The target was a bacterial XRE family transcriptional regulator.

Target sequence: MSDGSEVPRGTGNVFADLGDANADAKQLKAQLAVEIIATLDRQSLSVREAAELAHVDPADIQRIRKADLSRFTVDRLLHILAAAA

Starting binder: SLKDIKKEFKKEFKKIAKSKESIEEAKEKLKDLLEDLVKKLISDEIEAKEKLEDILEFWEAIAIILKNAKEGGDEAISKVGDYIFNIVAYYINQ

The two are predicted to dock like this:
Amino acid sequence: MSDGSEVPRGTGNVFADLGDANADAKQLKAQLAVEIIATLDRQSLSVREAAELAHVDPADIQRIRKADLSRFTVDRLLHILAAAA
Amino acid sequence: SLKDIKKEFKKEFKKIAKSKESIEEAKEKLKDLLEDLVKKLISDEIEAKEKLEDILEFWEAIAIILKNAKEGGDEAISKVGDYIFNIVAYYINQ
Repeated sequence: MSDGSEVPRGTGNVFADLGDANADAKQLKAQLAVEIIATLDRQSLSVREAAELAHVDPADIQRIRKADLSRFTVDRLLHILAAAA
Repeated sequence: SLKDIKKEFKKEFKKIAKSKESIEEAKEKLKDLLEDLVKKLISDEIEAKEKLEDILEFWEAIAIILKNAKEGGDEAISKVGDYIFNIVAYYINQ
């Protein structure tokens, strides 16, 4: 039985097996936005306080709440989440 | 298969998220689970180590996601398993 699940070095093989890589990144951003907002909401912070904690502009908090995420990378959303704790 | 690898990851994640152990013990088990996942997805040991290091740069965020799942119950746990798998897949694909 041959192993059809090989993952070539430096390619998008994993995402090809699970669908479009761009769609996966977009879904991941939405998932991270949910986690960021849940984490911030637990702390009963004003919008300004949340923005300072997460190192973003207050407008970026509103973008994240609305899932307007095209201006954010996955890396940046993960950094914001880590800062929100 | 990749489908089977994902199913096993979510099964093991669910065990970790539902366990009654401390959050610190759950975190250590999740870190081990992530290492196992990367090693299953990448056969080259050097590349696997490099990708795991990339993922663990964001360990604090992943740990927050685990904490949220444990507080959110069964429905949250299933969704969060997908989230963490997708983080790993994203960085492997970079």

All structures and binding effects described here were computed, and none were measured.

## Design 1

The first substitution, Tyr90→Val, replaced a ring on binder helix 4 that lay against target Phe15, Leu28 and Val74. Predicted binding was far down versus the baseline, the best design so far and here the starting binder. No reliable pose emerged. Valine was probably too short to cover this hydrophobic patch.

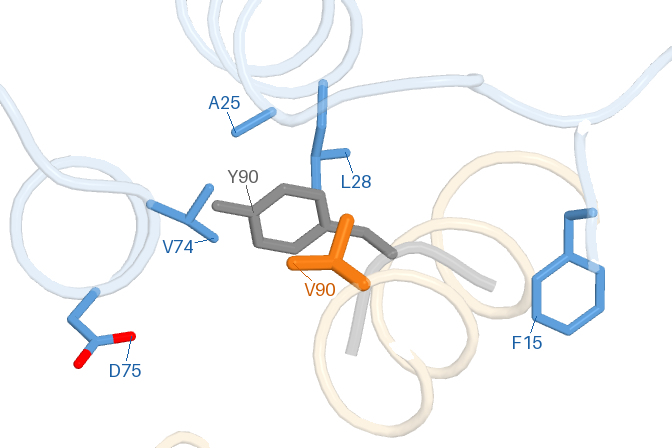
Tyr90→Val, with the old side chain gray, the new one orange and target residues, including Phe15, Leu28 and Val74, blue. Each close-up shows one of several predicted models, with close polar atoms joined by dashes; some don't hold up in repeat predictions, and the text doesn't count them.

## Design 2

Tyr90→Trp put a larger ring on the same patch, and it impaired predicted binding. Tryptophan kept target Leu28 and Val74 but traded Phe15 for Asp75. The binder shifted, and its Phe58 and Ala61 lost target Asp75 and Leu78, respectively. The extra bulk may have unseated neighboring helix 3.

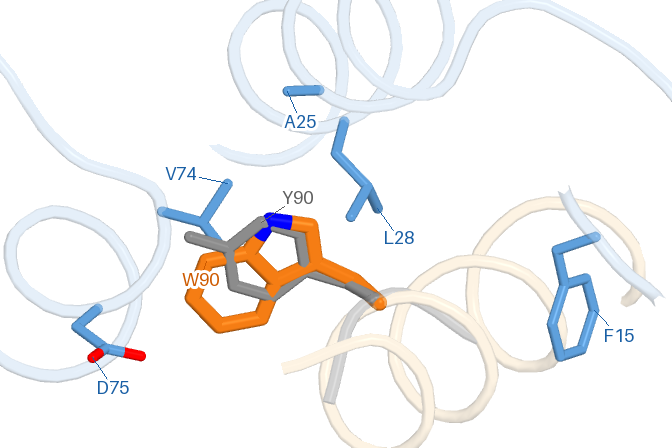
Tyr90→Trp beside target Phe15, Leu28, Val74 and Asp75.

## Design 3

Asp44→Glu/Phe58→Leu/Lys70→Met changed two binder residues without lasting target contacts, along with Phe58 on helix 3, which rested on target Asp75, Leu78 and His79. Predicted binding went down sharply, and the complex could not be modelled with confidence. Losing the ring was the likeliest cause, though that change was not tested alone.

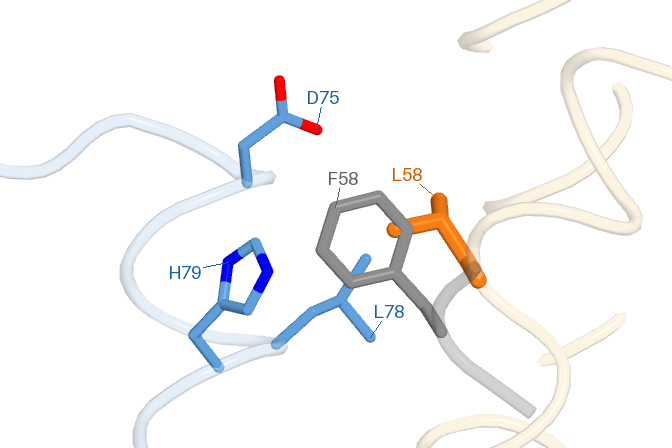
Phe58→Leu beside target Asp75, Leu78 and His79.

## Design 4

Ala76→Arg/Tyr83→Phe altered binder helix 4, where Ala76 had no regular partner and Tyr83 touched target Gln31 and Glu35. The pair was predicted to favor complex formation and became the baseline.

Arg76 formed a salt bridge with target Glu35, while Phe83 kept the tyrosine's contacts and added target Leu28 and Leu32. Charge pairing could have helped, as could a ring that suited the leucines better without its polar hydroxyl. Their contributions could not be separated.

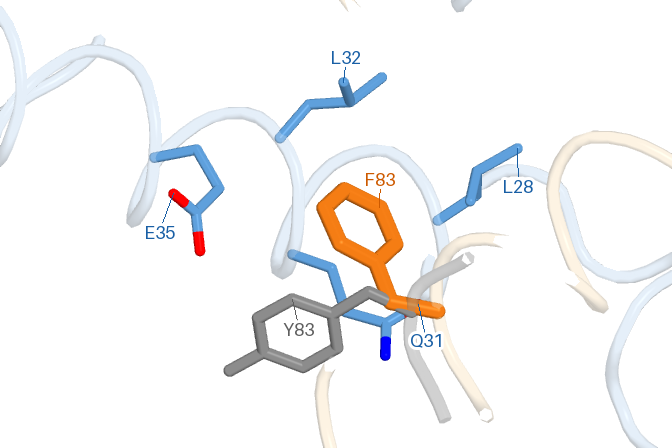
Tyr83→Phe among target Leu28, Gln31, Leu32 and Glu35.

## Design 5

In Ile42→Val/Ala61→Val/Asn86→Met, the binder's loop residue Ile42 had no stable contact, Ala61 on helix 3 sat against target Leu78 and Leu81, and Asn86 on helix 4 grazed target Gln27, Leu28 and Gln31. Following these substitutions, predicted binding was greatly reduced.

Val42 stayed uninvolved, Val61 added target Ala82, and Met86 lay on target Asp24, Gln27 and Leu28. However, binder Phe58 lost target Asp75, and binder Ile64 lost target Leu81 and Ala82. The branched valine at 61 may have lifted its neighbors away.

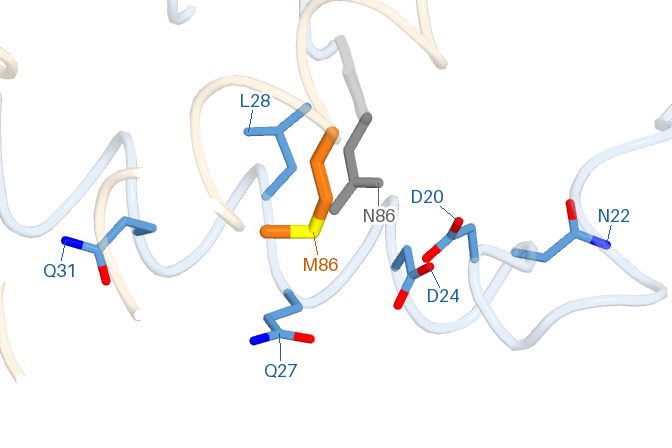
Asn86→Met near target Asp24, Gln27, Leu28 and Gln31.

## Design 6

Val80→Ser changed a residue on binder helix 4 that made no lasting target contact. Predicted binding was up versus the baseline, and the serine was kept. It found no partner either, but the pose shifted and binder Ala61 gained target Ala82. The benefit was probably indirect, with the smaller residue letting the helices settle differently.

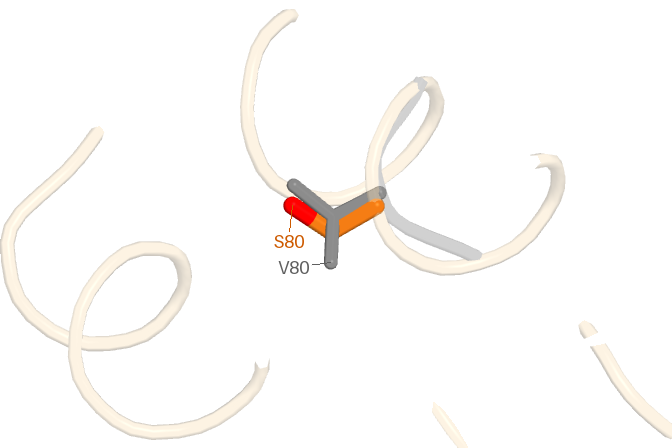
Val80→Ser, with the old binder overlaid on the new pose and no target residue near enough to draw.

## Design 7

Phe58→Tyr/Ile64→Tyr/Ile92→Arg replaced three hydrophobic binder residues. Phe58 had touched target Asp75, Leu78 and His79; Ile64, target Leu81, Ala82 and Ala85; and Ile92, target Phe15. The combination severely impaired predicted binding and left no dependable pose. Larger, more polar groups probably suited these mostly nonpolar surfaces poorly, but no single substitution could be blamed.

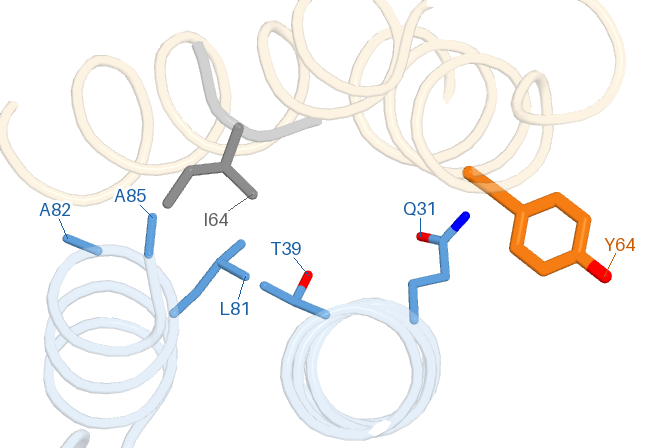
Ile64→Tyr, overlaid on the earlier pose, near target Thr39, Leu81, Ala82 and Ala85.

## Design 8

In Leu2→Lys/Ile46→Glu/Asp82→Asn, only Leu2, on binder helix 1, had regular partners: target Asp17 and Leu18. Predicted binding went up, and all three substitutions entered the baseline.

Lys2 retained only target Leu18, Glu46 made no steady contact, and Asn82 brushed target Gln31. These contacts did not explain the gain, although a positive charge near an acidic target loop may have helped.

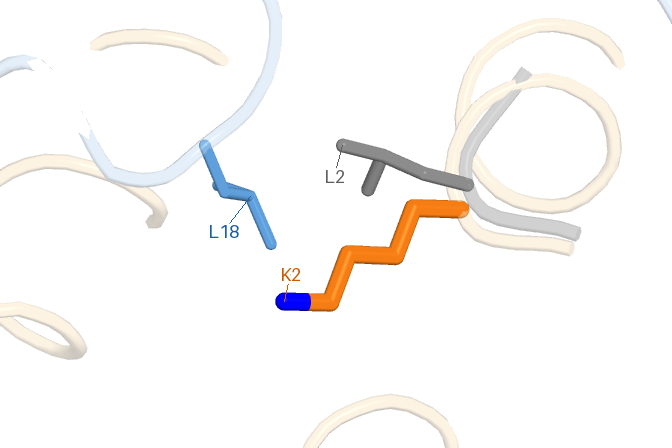
Leu2→Lys beside target Leu18, with the old binder overlaid on the new pose.

## Design 9

Ala61→Leu/Lys70→Met altered binder helix 3, where Ala61 nestled among target Leu78, Leu81 and Ala82 and Lys70 had no stable partner. In the prediction, the pair disfavored complex formation.

Leu61 reached only target Leu81, and Met70 stayed uninvolved. As the binder moved, its Glu57 gained a hydrogen bond to target His79, but its Phe58 lost target Asp75 and its Ile64 lost target Leu81 and Ala82. Leucine seemed to act as a wedge.

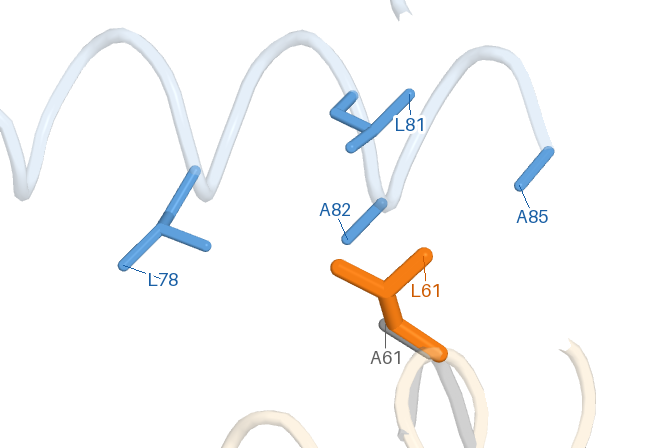
Ala61→Leu near target Leu78, Leu81 and Ala82, with the old binder overlaid on the new pose.

## Design 10

Asp54→Ala/Ala61→Leu changed the same alanine and removed a charge on binder helix 3 that had no target partner. Following these substitutions, computed binding was reduced. Ala54 made no lasting contact, and the shift around Leu61 recurred. A new salt bridge from binder Lys2 to target Asp24 apparently could not repay the lost packing.

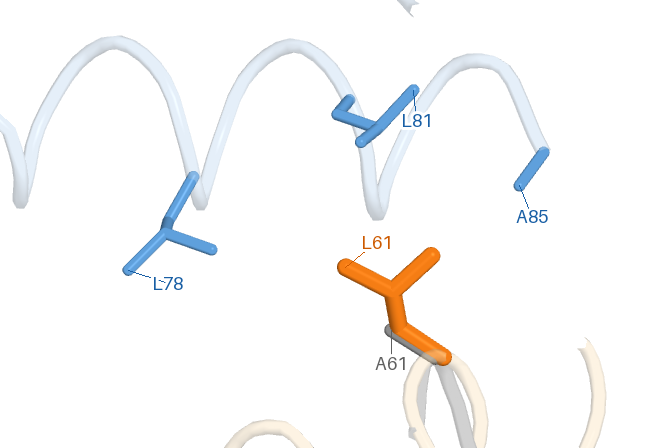
Ala61→Leu near target Leu78, Leu81 and Ala85, with the old binder superposed on the new pose.

## Design 11

Ala61→Leu came alone this time, at the binder site facing target Leu78, Leu81 and Ala82. Predicted binding was down versus the baseline.

Leucine kept target Leu81 and Ala82 but lost Leu78. The pose moved again, with the same gain at binder Glu57 and losses at Phe58 and Ile64. This substitution therefore sufficed for the decline, probably because only a small side chain let helix 3 lie close to the target.

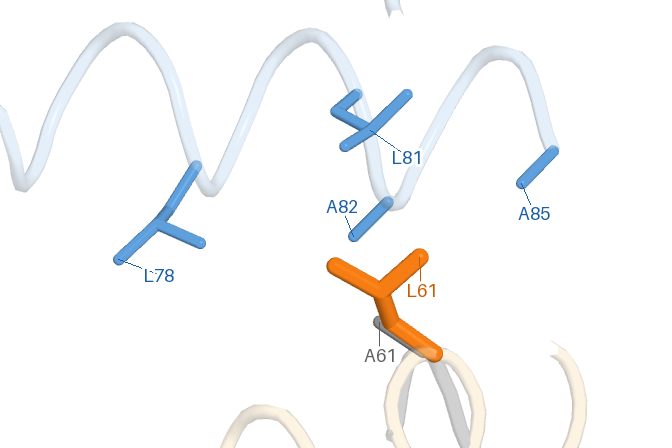
Ala61→Leu beside target Leu78, Leu81, Ala82 and Ala85, with the old binder overlaid on the new pose.

## Design 12

Ile42→Val/Glu50→Lys/Ala61→Leu combined the leucine with changes at two binder positions lacking steady target contacts. The set impaired modelled binding. Neither Val42 nor Lys50 engaged the target, and helix 3 lost the same packing, again pointing to crowding at position 61.

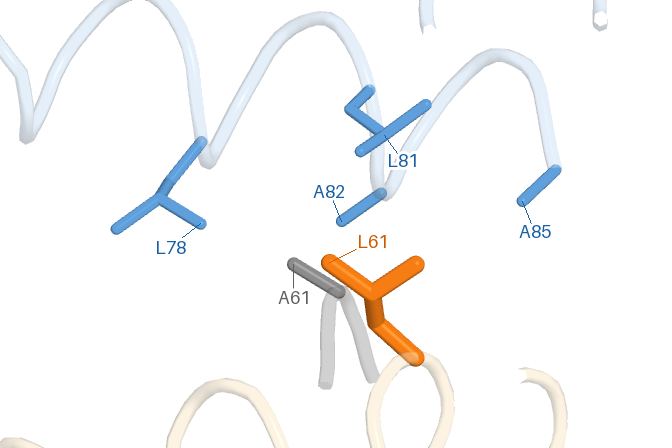
Ala61→Leu with target Leu78, Leu81, Ala82 and Ala85.

## Design 13

Ala17→Val/Ala61→Leu paired the leucine with a change on binder helix 1, where Ala17 had no target partner. Predicted binding went down. Val17 found no partner either. Binder Leu41 gained target Phe15 and binder Phe83 gained target Leu81, but these additions seemingly did not offset the recurring helix 3 losses.

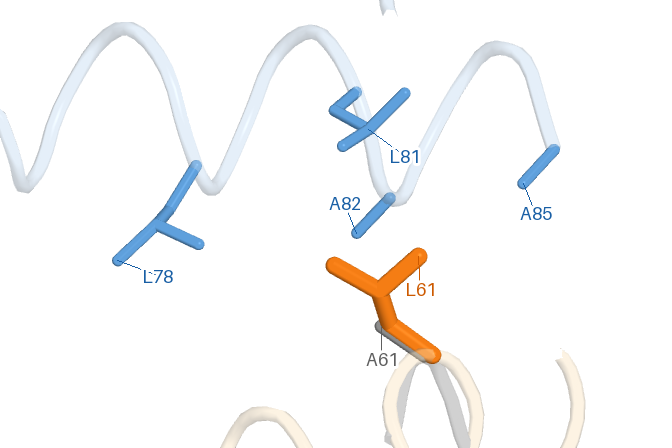
Ala61→Leu facing target Leu78, Leu81 and Ala82, with the old binder superposed on the new pose.

## Design 14

Phe58→Leu/Tyr90→Phe/Tyr91→His changed three binder aromatics. Phe58 had covered target Asp75, Leu78 and His79, and Tyr90 by now lay on target Ala25, Leu28 and Val74. Tyr91 had leaned on target Asp75 and Leu78, hydrogen bonding to the aspartate. The set was predicted to strongly disfavor complex formation.

Phe90 preserved the tyrosine's contacts, but Leu58 held only target Leu78, and His91 lost the hydrogen bond and merely grazed its partners. Binder Ala61 also lost target Ala82. This suggested, without isolating them, that positions 58 and 91 mattered most.

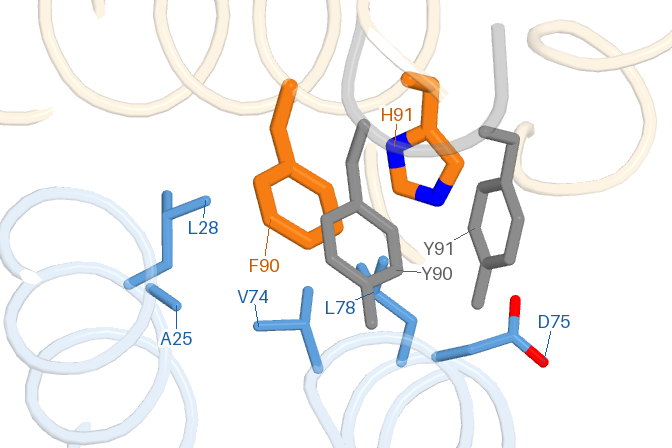
Tyr90→Phe/Tyr91→His beside target Ala25, Leu28, Val74, Asp75 and Leu78.

## Design 15

Phe58→Leu/Ala61→Val/Ile64→Lys altered the face of binder helix 3 that ran along the target from Asp75 to Ala85. Afterward, predicted binding was greatly reduced.

In the shifted pose, Leu58 touched only target Leu78, Val61 touched target Leu81 and Ala82, and Lys64 sat near target Arg42. Binder Ile65 lost target Glu35 and Leu81, and binder Asn68 lost its hydrogen bond to that glutamate. Repulsion between lysine and arginine plausibly compounded the poorer packing.

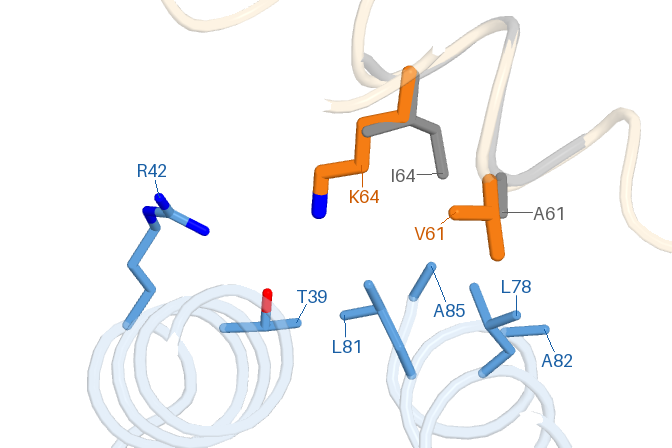
Ala61→Val/Ile64→Lys near target Arg42, Leu81 and Ala82, with the old binder overlaid on the new pose.

## Design 16

Glu50→Lys/Ala61→Leu reversed a binder charge with no target partner and enlarged the alanine facing target Leu78, Leu81 and Ala82. Computed binding was down versus the baseline. Lys50 stayed uninvolved, while Leu61 and binder Phe83 touched target Leu81. Binder Phe58 and Ile64 lost packing as before, probably because of the leucine.

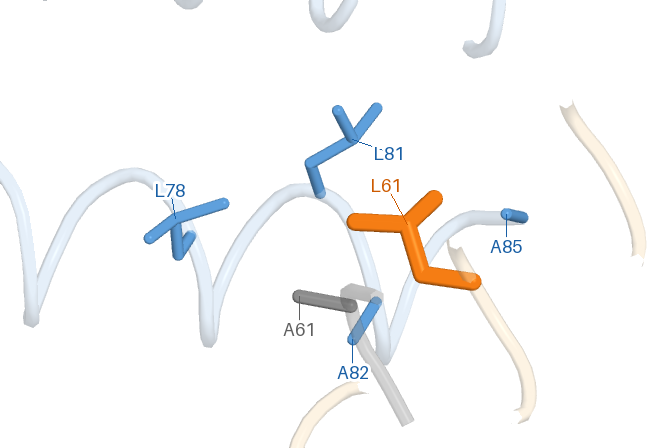
Ala61→Leu alongside target Leu78, Leu81, Ala82 and Ala85.

## Design 17

Asp4→Glu/Ile62→Leu changed residues on binder helices 1 and 3, neither in lasting contact with the target. The pair severely impaired predicted binding.

Neither new residue engaged the target, yet the pose shifted. Binder Glu60 displaced Ile64 as a partner of target Ala82, and hydrogen bonds from binder Asn68 to target Thr39 and binder Asn86 to target Gln31 disappeared. Altered packing within the binder was possible, but the contacts left the cause unclear.

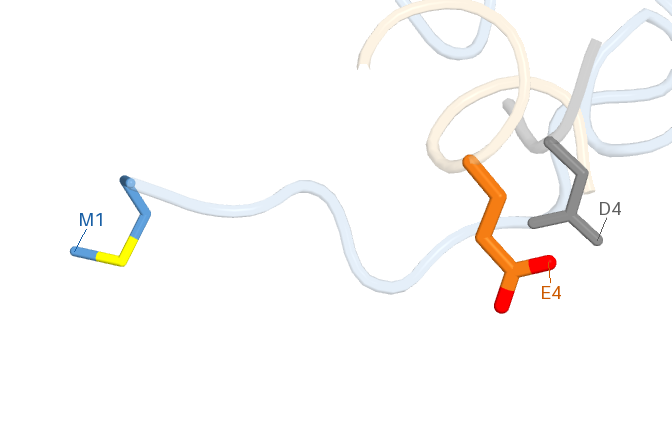
Asp4→Glu with target Met1.

## The resulting binder

Design 8 was the best overall, with far better predicted binding than the start. It carried Leu2→Lys/Ile46→Glu/Ala76→Arg/Val80→Ser/Asp82→Asn/Tyr83→Phe.

Final binder: SKKDIKKEFKKEFKKIAKSKESIEEAKEKLKDLLEDLVKKLISDEEEAKEKLEDILEFWEAIAIILKNAKEGGDERISKSGNFIFNIVAYYINQ

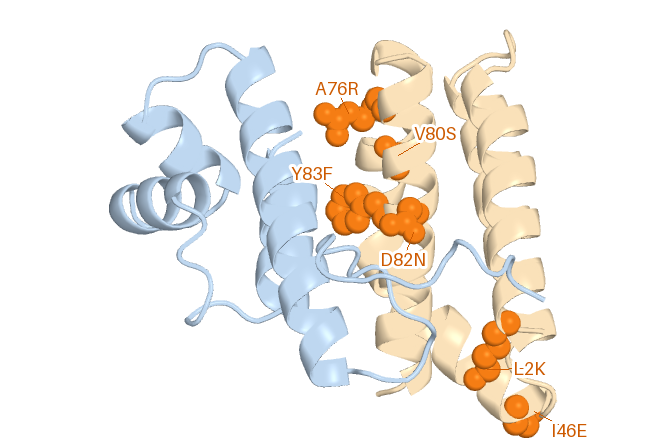
The final complex, with the target pale blue, the binder pale orange and side chains changed from the start as orange spheres.

The predictions favored a closely seated binder helix 3, with Phe58 over target Asp75, Leu78 and His79, a small Ala61, and hydrophobic Ile64 and Ile65 against target Leu81. Beside this patch, binder Asn68 hydrogen bonded to target Glu35, Thr39 and Arg42, while binder Glu71 and Arg76 supplied opposite charges for target Arg42 and Glu35.

On binder helix 4, they favored Phe83 against target Leu28 and Leu32, a tyrosine-sized ring at 90, a hydrogen bond from Tyr91 to target Asp75, and serine over valine at 80. Binder Asn86 bonded to target Gln31, and binder Lys2 and Phe85 covered target Leu18. The predictions argued against extra bulk at 61, valine or tryptophan at 90 and, from combined substitutions only, replacing Phe58 or Tyr91 or putting lysine or tyrosine at 64.